The target is a bacterial DUF952 domain-containing protein.

Target sequence: MIFHIVKRGDWQQALDRRRYEPPSLAAEGFIHCSTLTQTLDTANRLFRGQTDLLLLYIDPEAVAGPLEWEPPADPGDERQAEIFPHLYGALNLDAVVQAVPFPCDPDGSFRWPQTVLT

Starting minibinder sequence: MRLKYEDLTKEDIEKLRNVFEELMENEEKQIDPGYIFELFEKYGVSDKVQDFFFYELIKNPKKLRKFFEESQ

Predicted structure:
């Protein structure tokens, strides 16, 4: 399972268009994703205190675009020894297993949201 | 990159069985990933094996349960 953090409004646009194309796809060539163990660290580093977020649960075997495992694109990122899932192409919505609300705590930090077993 | 059932070592299976047994004691229909991460730390489950277990728990929960029942 790989994960992606998105604004609710941007996700609503993707639902209307039936595909997800965030600005990073045009600017960097890929969509930034995270593993299970990388997700909260990414949220707390890059999204601290932000509201109106969703966490996307993405099946990496269902993505249509090339999924590459690469070091952080930003050379200033402290996590240079880690590899991250980069999706080279628009996210097909049928690869999204769940989209759950991702609120931060009052101090702006994030915890894992509960999810539903089906 | 994602591990499959055949990629699991005997040690991985034993650690995951402990996680699975404690998780099933709660009998919750909702997953609390915070609790699952505590179990992963408790039993020393590696990152790749955590990704395997979480994926199967979400996508194939009946297959995962059957695997541990048959591997006893």
């Amino acid at each position: 399972m790989i994960f992606h953090i998105v604004k609710r409004g941007d996700w609503q646009q993707a639902l209307d268009r039936r595909r997800y194309e965030p600005p990073s796809l045009a600017a960097e060539g890929f969509i930034h994703c995270s593993t299970l163990t990388q997700t909260l660290d990414t949220a707390n580093r890059l999204f601290r205190g932000q509201t109106d977020l969703l966490l996307l649960y993405i099946d990496p075997e269902a993505v249509a675009g090339p999924l590459e495992w690469e070091p952080p694109a930003d050379p200033g990122d402290e996590r240079q020894a880690e590899i991250f899932p980069h999706l080279y192409g628009a996210l097909n919505l049928d690869a999204v297993v769940q989209a759950v609300p991702f609120p931060c705590d009052p101090d702006g930090s994030f915890r894992w949201p509960q999810t539903v077993l089906t | 990159m994602r591990l499959k059932y055949e990629d699991l070592t005997k040690e991985d299976i034993e650690k995951l069985r402990n996680v699975f047994e404690e998780l099933m004691e709660n009998e919750e229909k909702q997953i609390d990933p915070g609790y699952i991460f505590e179990l992963f730390e408790k039993y020393g489950v590696s990152d790749k094996v955590q990704d395997f277990f979480f994926y199967e728990l979400i996508k194939n929960p009946k297959k995962l349960r059957k695997f541990f029942e048959e591997s006893q």

All structures and binding effects described here were predicted by a model, and none was measured in an experiment.

The first round made the edit Asp51Glu in the binder's third helix, and predicted affinity was higher than for the starting design. Asp51 had only grazed the target's Leu36, while glutamate, with the same charge and one more methylene, lightly touched Thr35 as well. The extra reach may have helped, though such faint contacts explain little. This variant became the reference, the best design so far and the one on which the next edit was made.

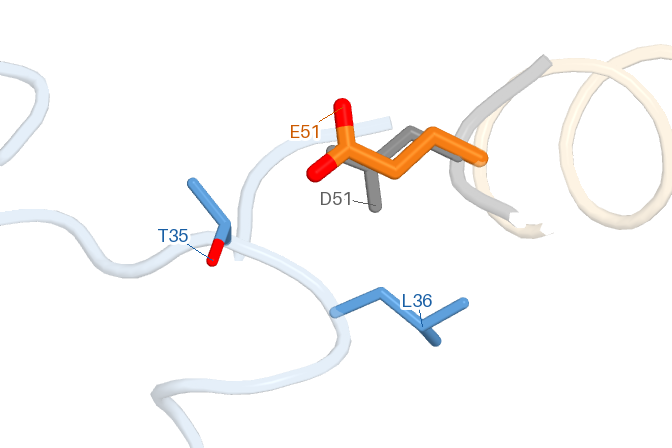
Asp51Glu is shown with the old side chain in gray, the new one in orange, and the target's Thr35 and Leu36 in blue. These views use one predicted model apiece and draw its polar contacts as dashes; only those that persist from model to model count as bonds in the text.

Round two tried Arg2Phe in the binder's N-terminal loop and scored about level with the reference. Arginine had formed a salt bridge with the target's Glu61, whereas phenylalanine lay against the target's Ile2, Pro60 and Trp69. Nonpolar contact apparently made up for the lost charge pair without surpassing it, so Arg2 stayed.

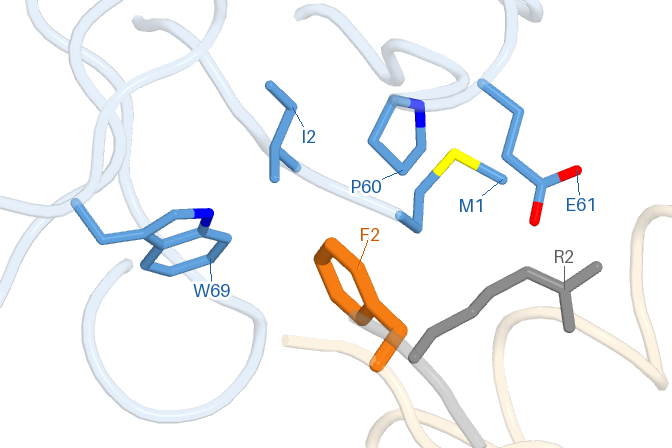
Arg2Phe is shown with the target's Ile2, Pro60, Glu61 and Trp69.

Pro33Trp, in the binder's second helix, left predicted affinity essentially unchanged in round three. Proline had rested on the target's Trp112. Tryptophan kept that contact and also reached the target's Thr115, to which it formed a hydrogen bond. The added contacts brought no clear benefit, a reminder that a busier interface need not score higher, and the edit was dropped.

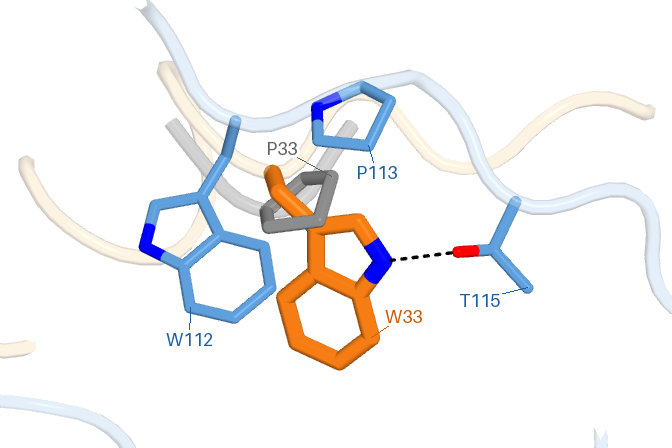
Pro33Trp appears beside the target's Trp112, Pro113 and Thr115.

In round four, the loop edit Ile31Gly scored far below the reference. Isoleucine had packed against the target's Thr115 and Leu117 while its backbone hydrogen-bonded to that of Thr115. With glycine, the model could not place the binder reliably. Glycine can still make backbone hydrogen bonds, so the likelier losses were side-chain packing and the stiffness that held the loop in register.

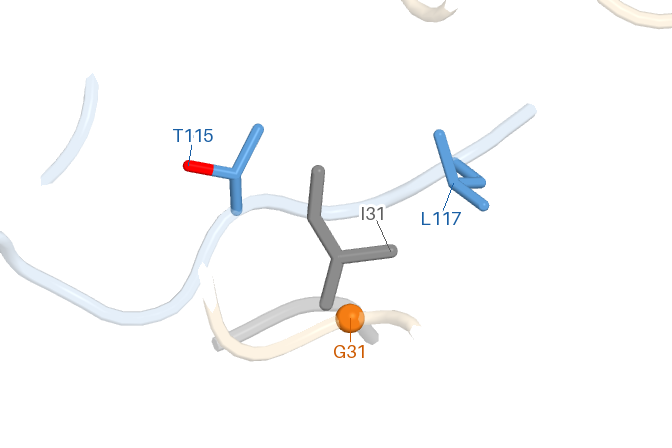
Ile31Gly is laid onto the reference pose, with the target's Thr115 and Leu117.

Round five changed the neighbouring loop residue with Gln30Trp, which made the design much less likely to bind, by the model. Glutamine had leaned on the target's Val116, and the variant gave no dependable complex to inspect. A bulky, rigid indole may not have fitted where a flexible polar side chain did.

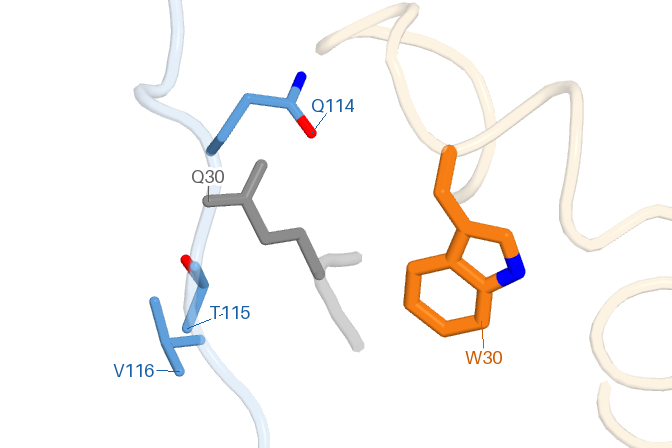
Gln30Trp is overlaid on the reference pose near the target's Gln114, Thr115 and Val116.

With Gly34Asn in the binder's second helix, the modelled interface improved in round six. Glycine had scarcely reached the target's Trp112, but asparagine packed against that residue and hydrogen-bonded to its backbone. A short amide side chain is well suited to an exposed peptide group, which plausibly explains the gain, even though the binder's Ile31 stopped packing against the target's Thr115. The new reference carried both Glu51 and Asn34.

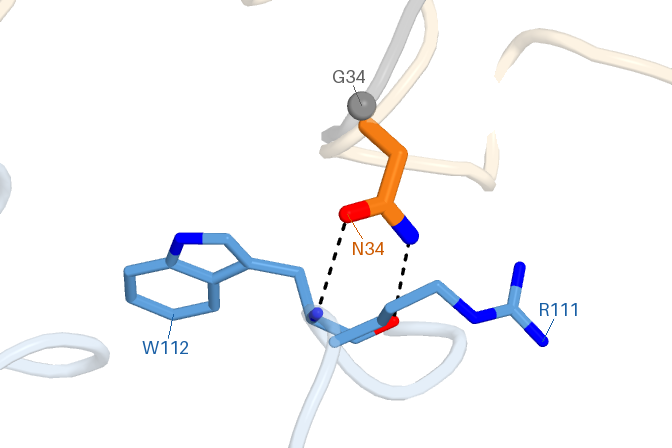
Gly34Asn is shown with the target's Arg111 and Trp112.

Round seven introduced Phe54Trp in the third helix, and predicted affinity was lower. Phenylalanine had sat among the target's Phe3, Leu36 and Tyr57, of which tryptophan retained only Leu36. The larger ring seemed unable to settle against the two aromatic partners. New contacts elsewhere, from the binder's Pro33 to the target's Pro113 and from its Ile58 to the target's Tyr57, did not make up the difference.

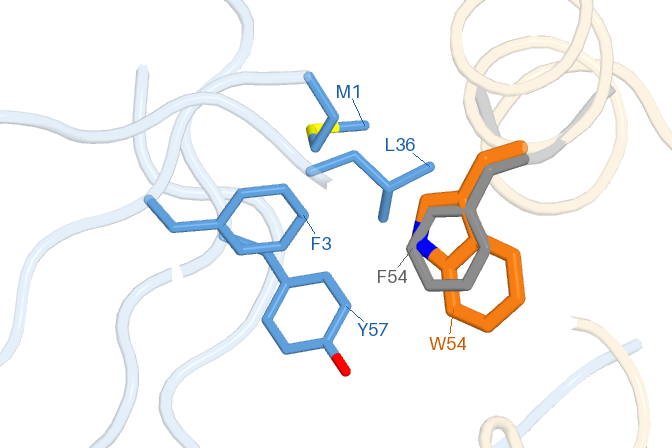
Phe54Trp is drawn among the target's Met1, Phe3, Leu36 and Tyr57.

Round eight repeated Arg2Phe, now with Asn34 present, and again predicted binding hardly moved. The salt bridge to the target's Glu61 gave way to packing against its Pro60 and Trp69. The exchange was thus about even in both backgrounds, and arginine was kept.

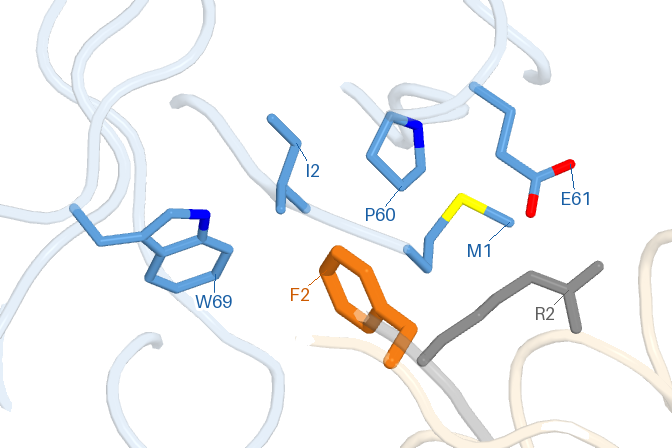
Arg2Phe appears with the target's Pro60, Glu61 and Trp69.

Gln50Met, in the third helix, scored about the same as the reference in round nine. Both side chains merely brushed the target's Leu36 and Thr37, suggesting a peripheral position where polarity mattered little. The binder's Glu51 gained a hydrogen bond to the backbone of the target's Leu36 without evident benefit, and the edit was not retained.

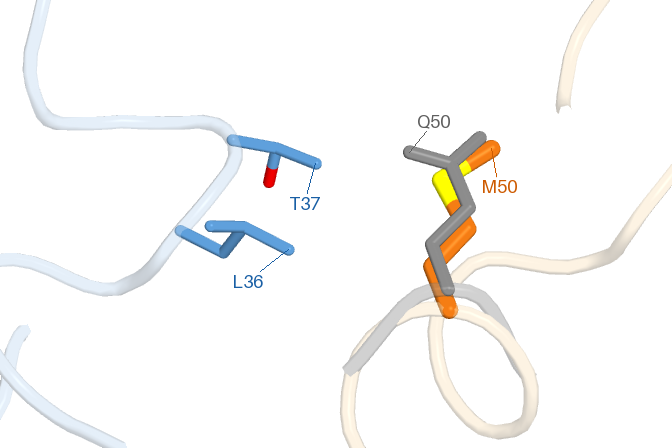
Gln50Met is shown beside the target's Leu36 and Thr37.

In round ten, Phe37Tyr in the second helix was predicted to impair binding severely. Phenylalanine had bridged the target's Leu36 and Trp112. Tyrosine kept both contacts and added a hydrogen bond to the Leu36 backbone, while the binder's Glu51 lost its packing against that leucine. The contacts alone did not account for so large a drop. One possibility is that placing a hydroxyl in this nonpolar patch cost more than its hydrogen bond repaid.

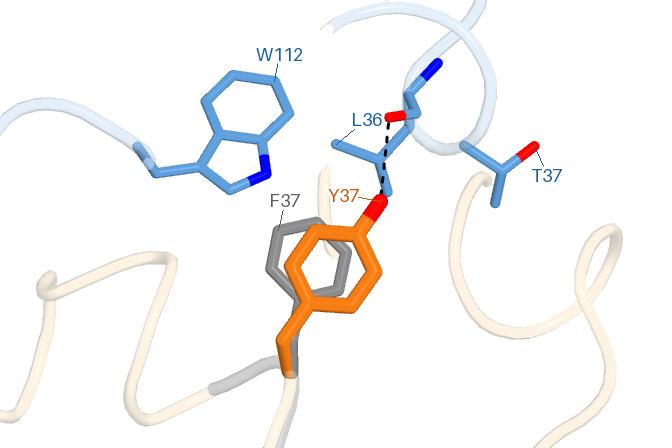
Phe37Tyr is drawn with the target's Leu36, Thr37 and Trp112.

Round eleven tested Ile58Tyr in the third helix, and the modelled interface deteriorated. Isoleucine had packed against the target's Met1, whereas tyrosine lay against the target's Tyr57, Thr115 and Leu117. Along the same helix, the binder's Asp47 lost the target's Thr37, and its Lys59 stopped packing against the target's Met1 and Val97. The large ring may have found its new partners by unseating the helix.

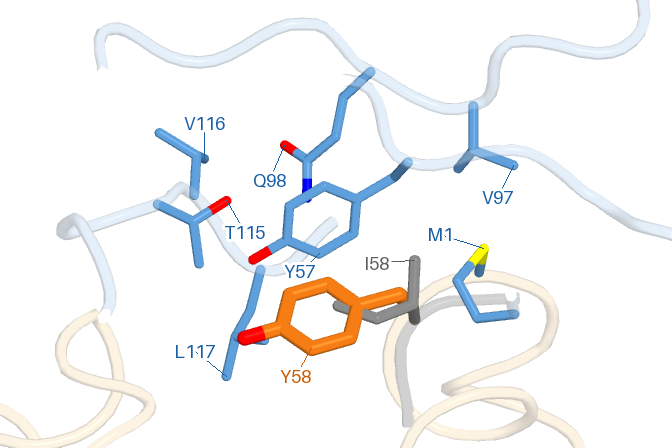
Ile58Tyr is shown among the target's Met1, Tyr57, Val97, Thr115 and Leu117.

Predicted affinity was far lower with Asn34Val in round twelve. Asparagine had both packed against the target's Trp112 and bonded to its backbone, and the valine variant had no reliable bound arrangement. Losing the hydrogen bond was probably only part of the problem, since glycine had also lacked it and still gave a modelled complex. Valine branches close to the backbone and may have crowded the site or strained the second helix.

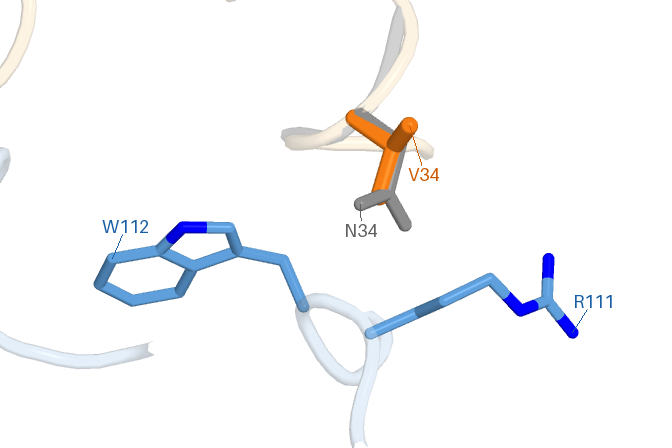
Asn34Val is laid onto the reference pose beside the target's Arg111 and Trp112.

Round thirteen made the edit Ile58Ser and scored far below the reference. Without the isoleucine that had met the target's Met1, the model found no convincing way to seat the binder. Small, polar serine presumably offered too little nonpolar surface. Read alongside the tyrosine result, this suggested a need for a medium-sized hydrophobic side chain.

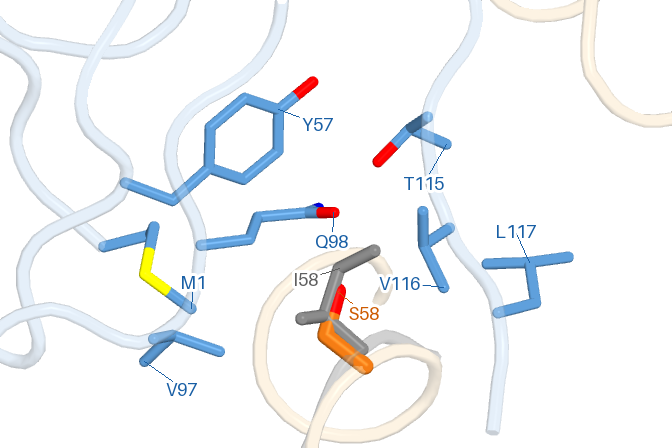
Ile58Ser is overlaid on the reference pose, with the target's Met1, Tyr57, Val97 and Leu117.

The loop edit Asp32Tyr made no appreciable difference to predicted affinity in round fourteen. Aspartate had touched the target's Gln114, and tyrosine extended that contact along Thr115 and Val116. The binder's Ile31 also gained a backbone hydrogen bond to the target's Leu117, but its Asn34 lost both bonding and packing with the target's Trp112. Gains and losses apparently cancelled, and Asp32 remained.

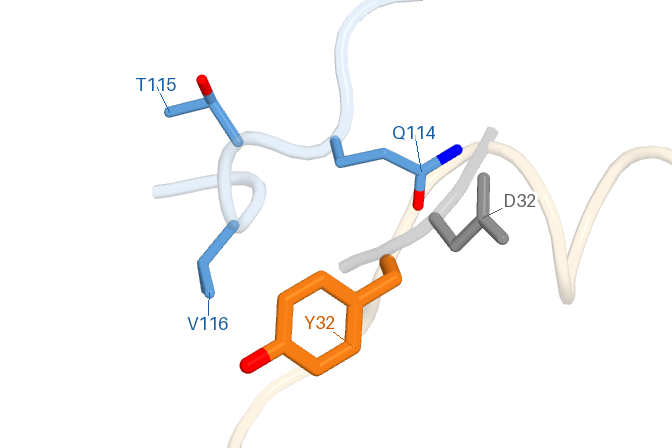
Asp32Tyr appears alongside the target's Gln114, Thr115 and Val116.

Round fifteen brought Glu51Leu, and the modelled interface deteriorated sharply. Leucine packed against the target's Leu36, as glutamate did in the reference. Elsewhere the binder's Asp47 lost the target's Thr37, while its Ile31 and Ile58 picked up the target's Thr115. These shifts offered no clear explanation, though the result hinted that glutamate's charge or polarity mattered beyond its packing.

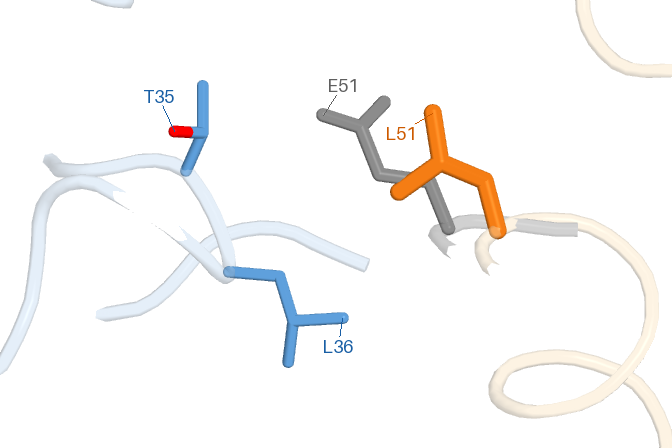
Glu51Leu is shown with the target's Thr35 and Leu36.

Phe37Trp, in round sixteen, left the design far less likely to bind, by the model. Tryptophan stayed on the target's Leu36 but touched its Thr37 in place of Trp112, so it no longer spanned the pair that phenylalanine had. With tyrosine also faring badly, the site seemed to have little tolerance for a ring any larger or more polar than phenylalanine's.

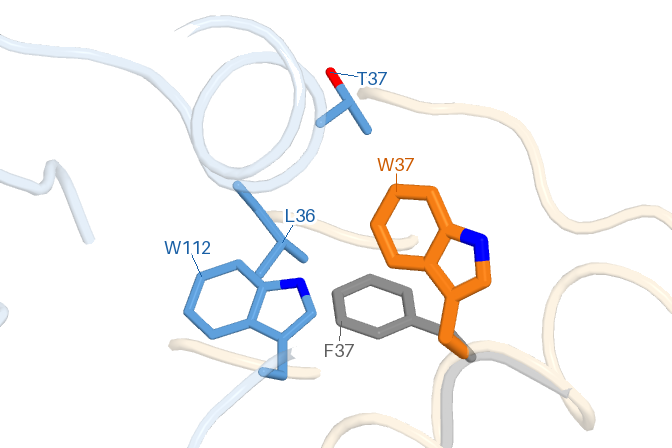
Phe37Trp is drawn beside the target's Leu36, Thr37 and Trp112.

In round seventeen, Glu51Ile was predicted to impair binding greatly. Glutamate had rested against the target's Leu36, and with isoleucine the binder's placement became too uncertain to read contacts from. Both branched hydrophobic residues had now done poorly here, and aspartate had scored below glutamate. A long, flexible acidic side chain therefore looked the best fit, despite the nonpolar neighbour.

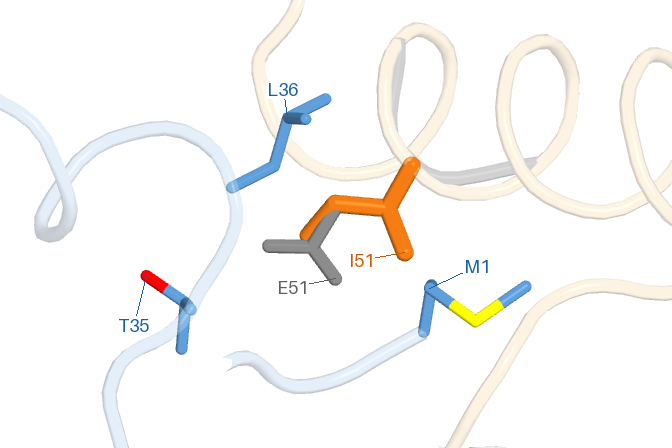
Glu51Ile is laid onto the reference pose near the target's Met1, Thr35 and Leu36.

Round eighteen tried Ile31Val, which scored on a par with the reference. Valine preserved the backbone hydrogen bond to the target's Thr115 but gave up packing against its Gln114 and Leu117, and the binder's Ile36 came into contact with that leucine. Given the glycine result, a β-branched residue that supported the backbone pairing may have mattered more than the exact side-chain contacts. Ile31 was kept.

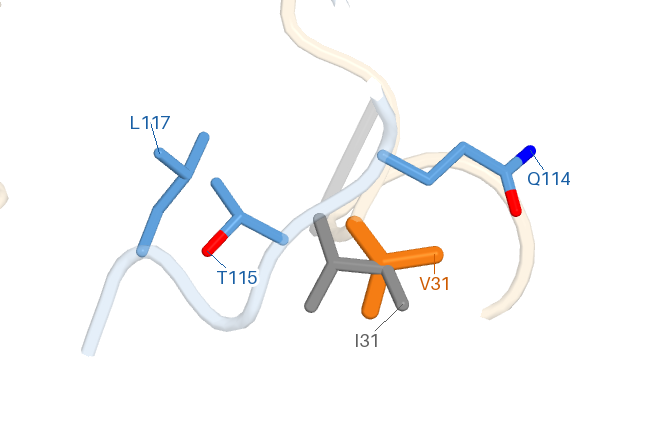
Ile31Val is shown with the target's Gln114, Thr115 and Leu117.

The best design overall was the reference from round six, carrying Asp51Glu and Gly34Asn. It scored far above the starting design, and its interface was predicted with confidence.

Final sequence: MRLKYEDLTKEDIEKLRNVFEELMENEEKQIDPNYIFELFEKYGVSDKVQEFFFYELIKNPKKLRKFFEESQ

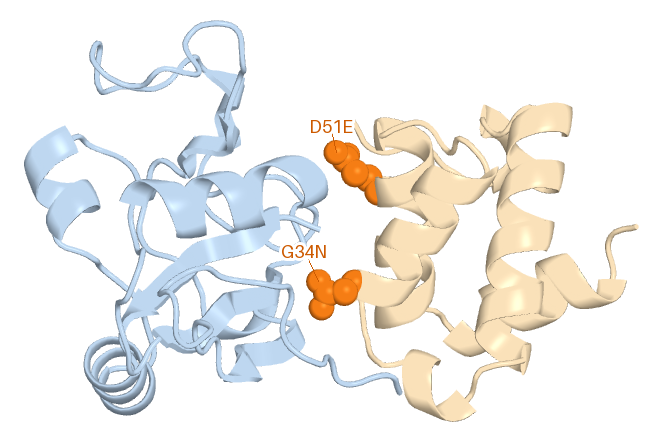
The whole final complex is shown with the target in pale blue, the binder in pale orange, and the side chains that differ from the start as orange spheres.

For this target, the predictions favored a closely fitted hydrophobic centre on the binder. Phe37 spanned the target's Leu36 and Trp112, Phe54 met its Phe3, Leu36 and Tyr57, and Ile58 lay against its Met1. Around that centre they favored a small amide at binder position 34, able to bond to the target's Trp112 backbone, glutamate at 51, and isoleucine or valine at 31, where the loop paired with the backbone of the target's Thr115.

The best design also retained salt bridges from the binder's Arg2 and Lys4 to the target's Glu61, and polar bonds from its Tyr55 and Lys59 to the target's Asp59, though of these only Arg2 was varied. Binder positions 2, 32, 33 and 50 each accepted the one substitute tried, without predicted gain. The predictions argued against larger rings at binder positions 30, 37, 54 and 58, glycine at 31, serine at 58, and branched hydrophobic residues at 34 and 51.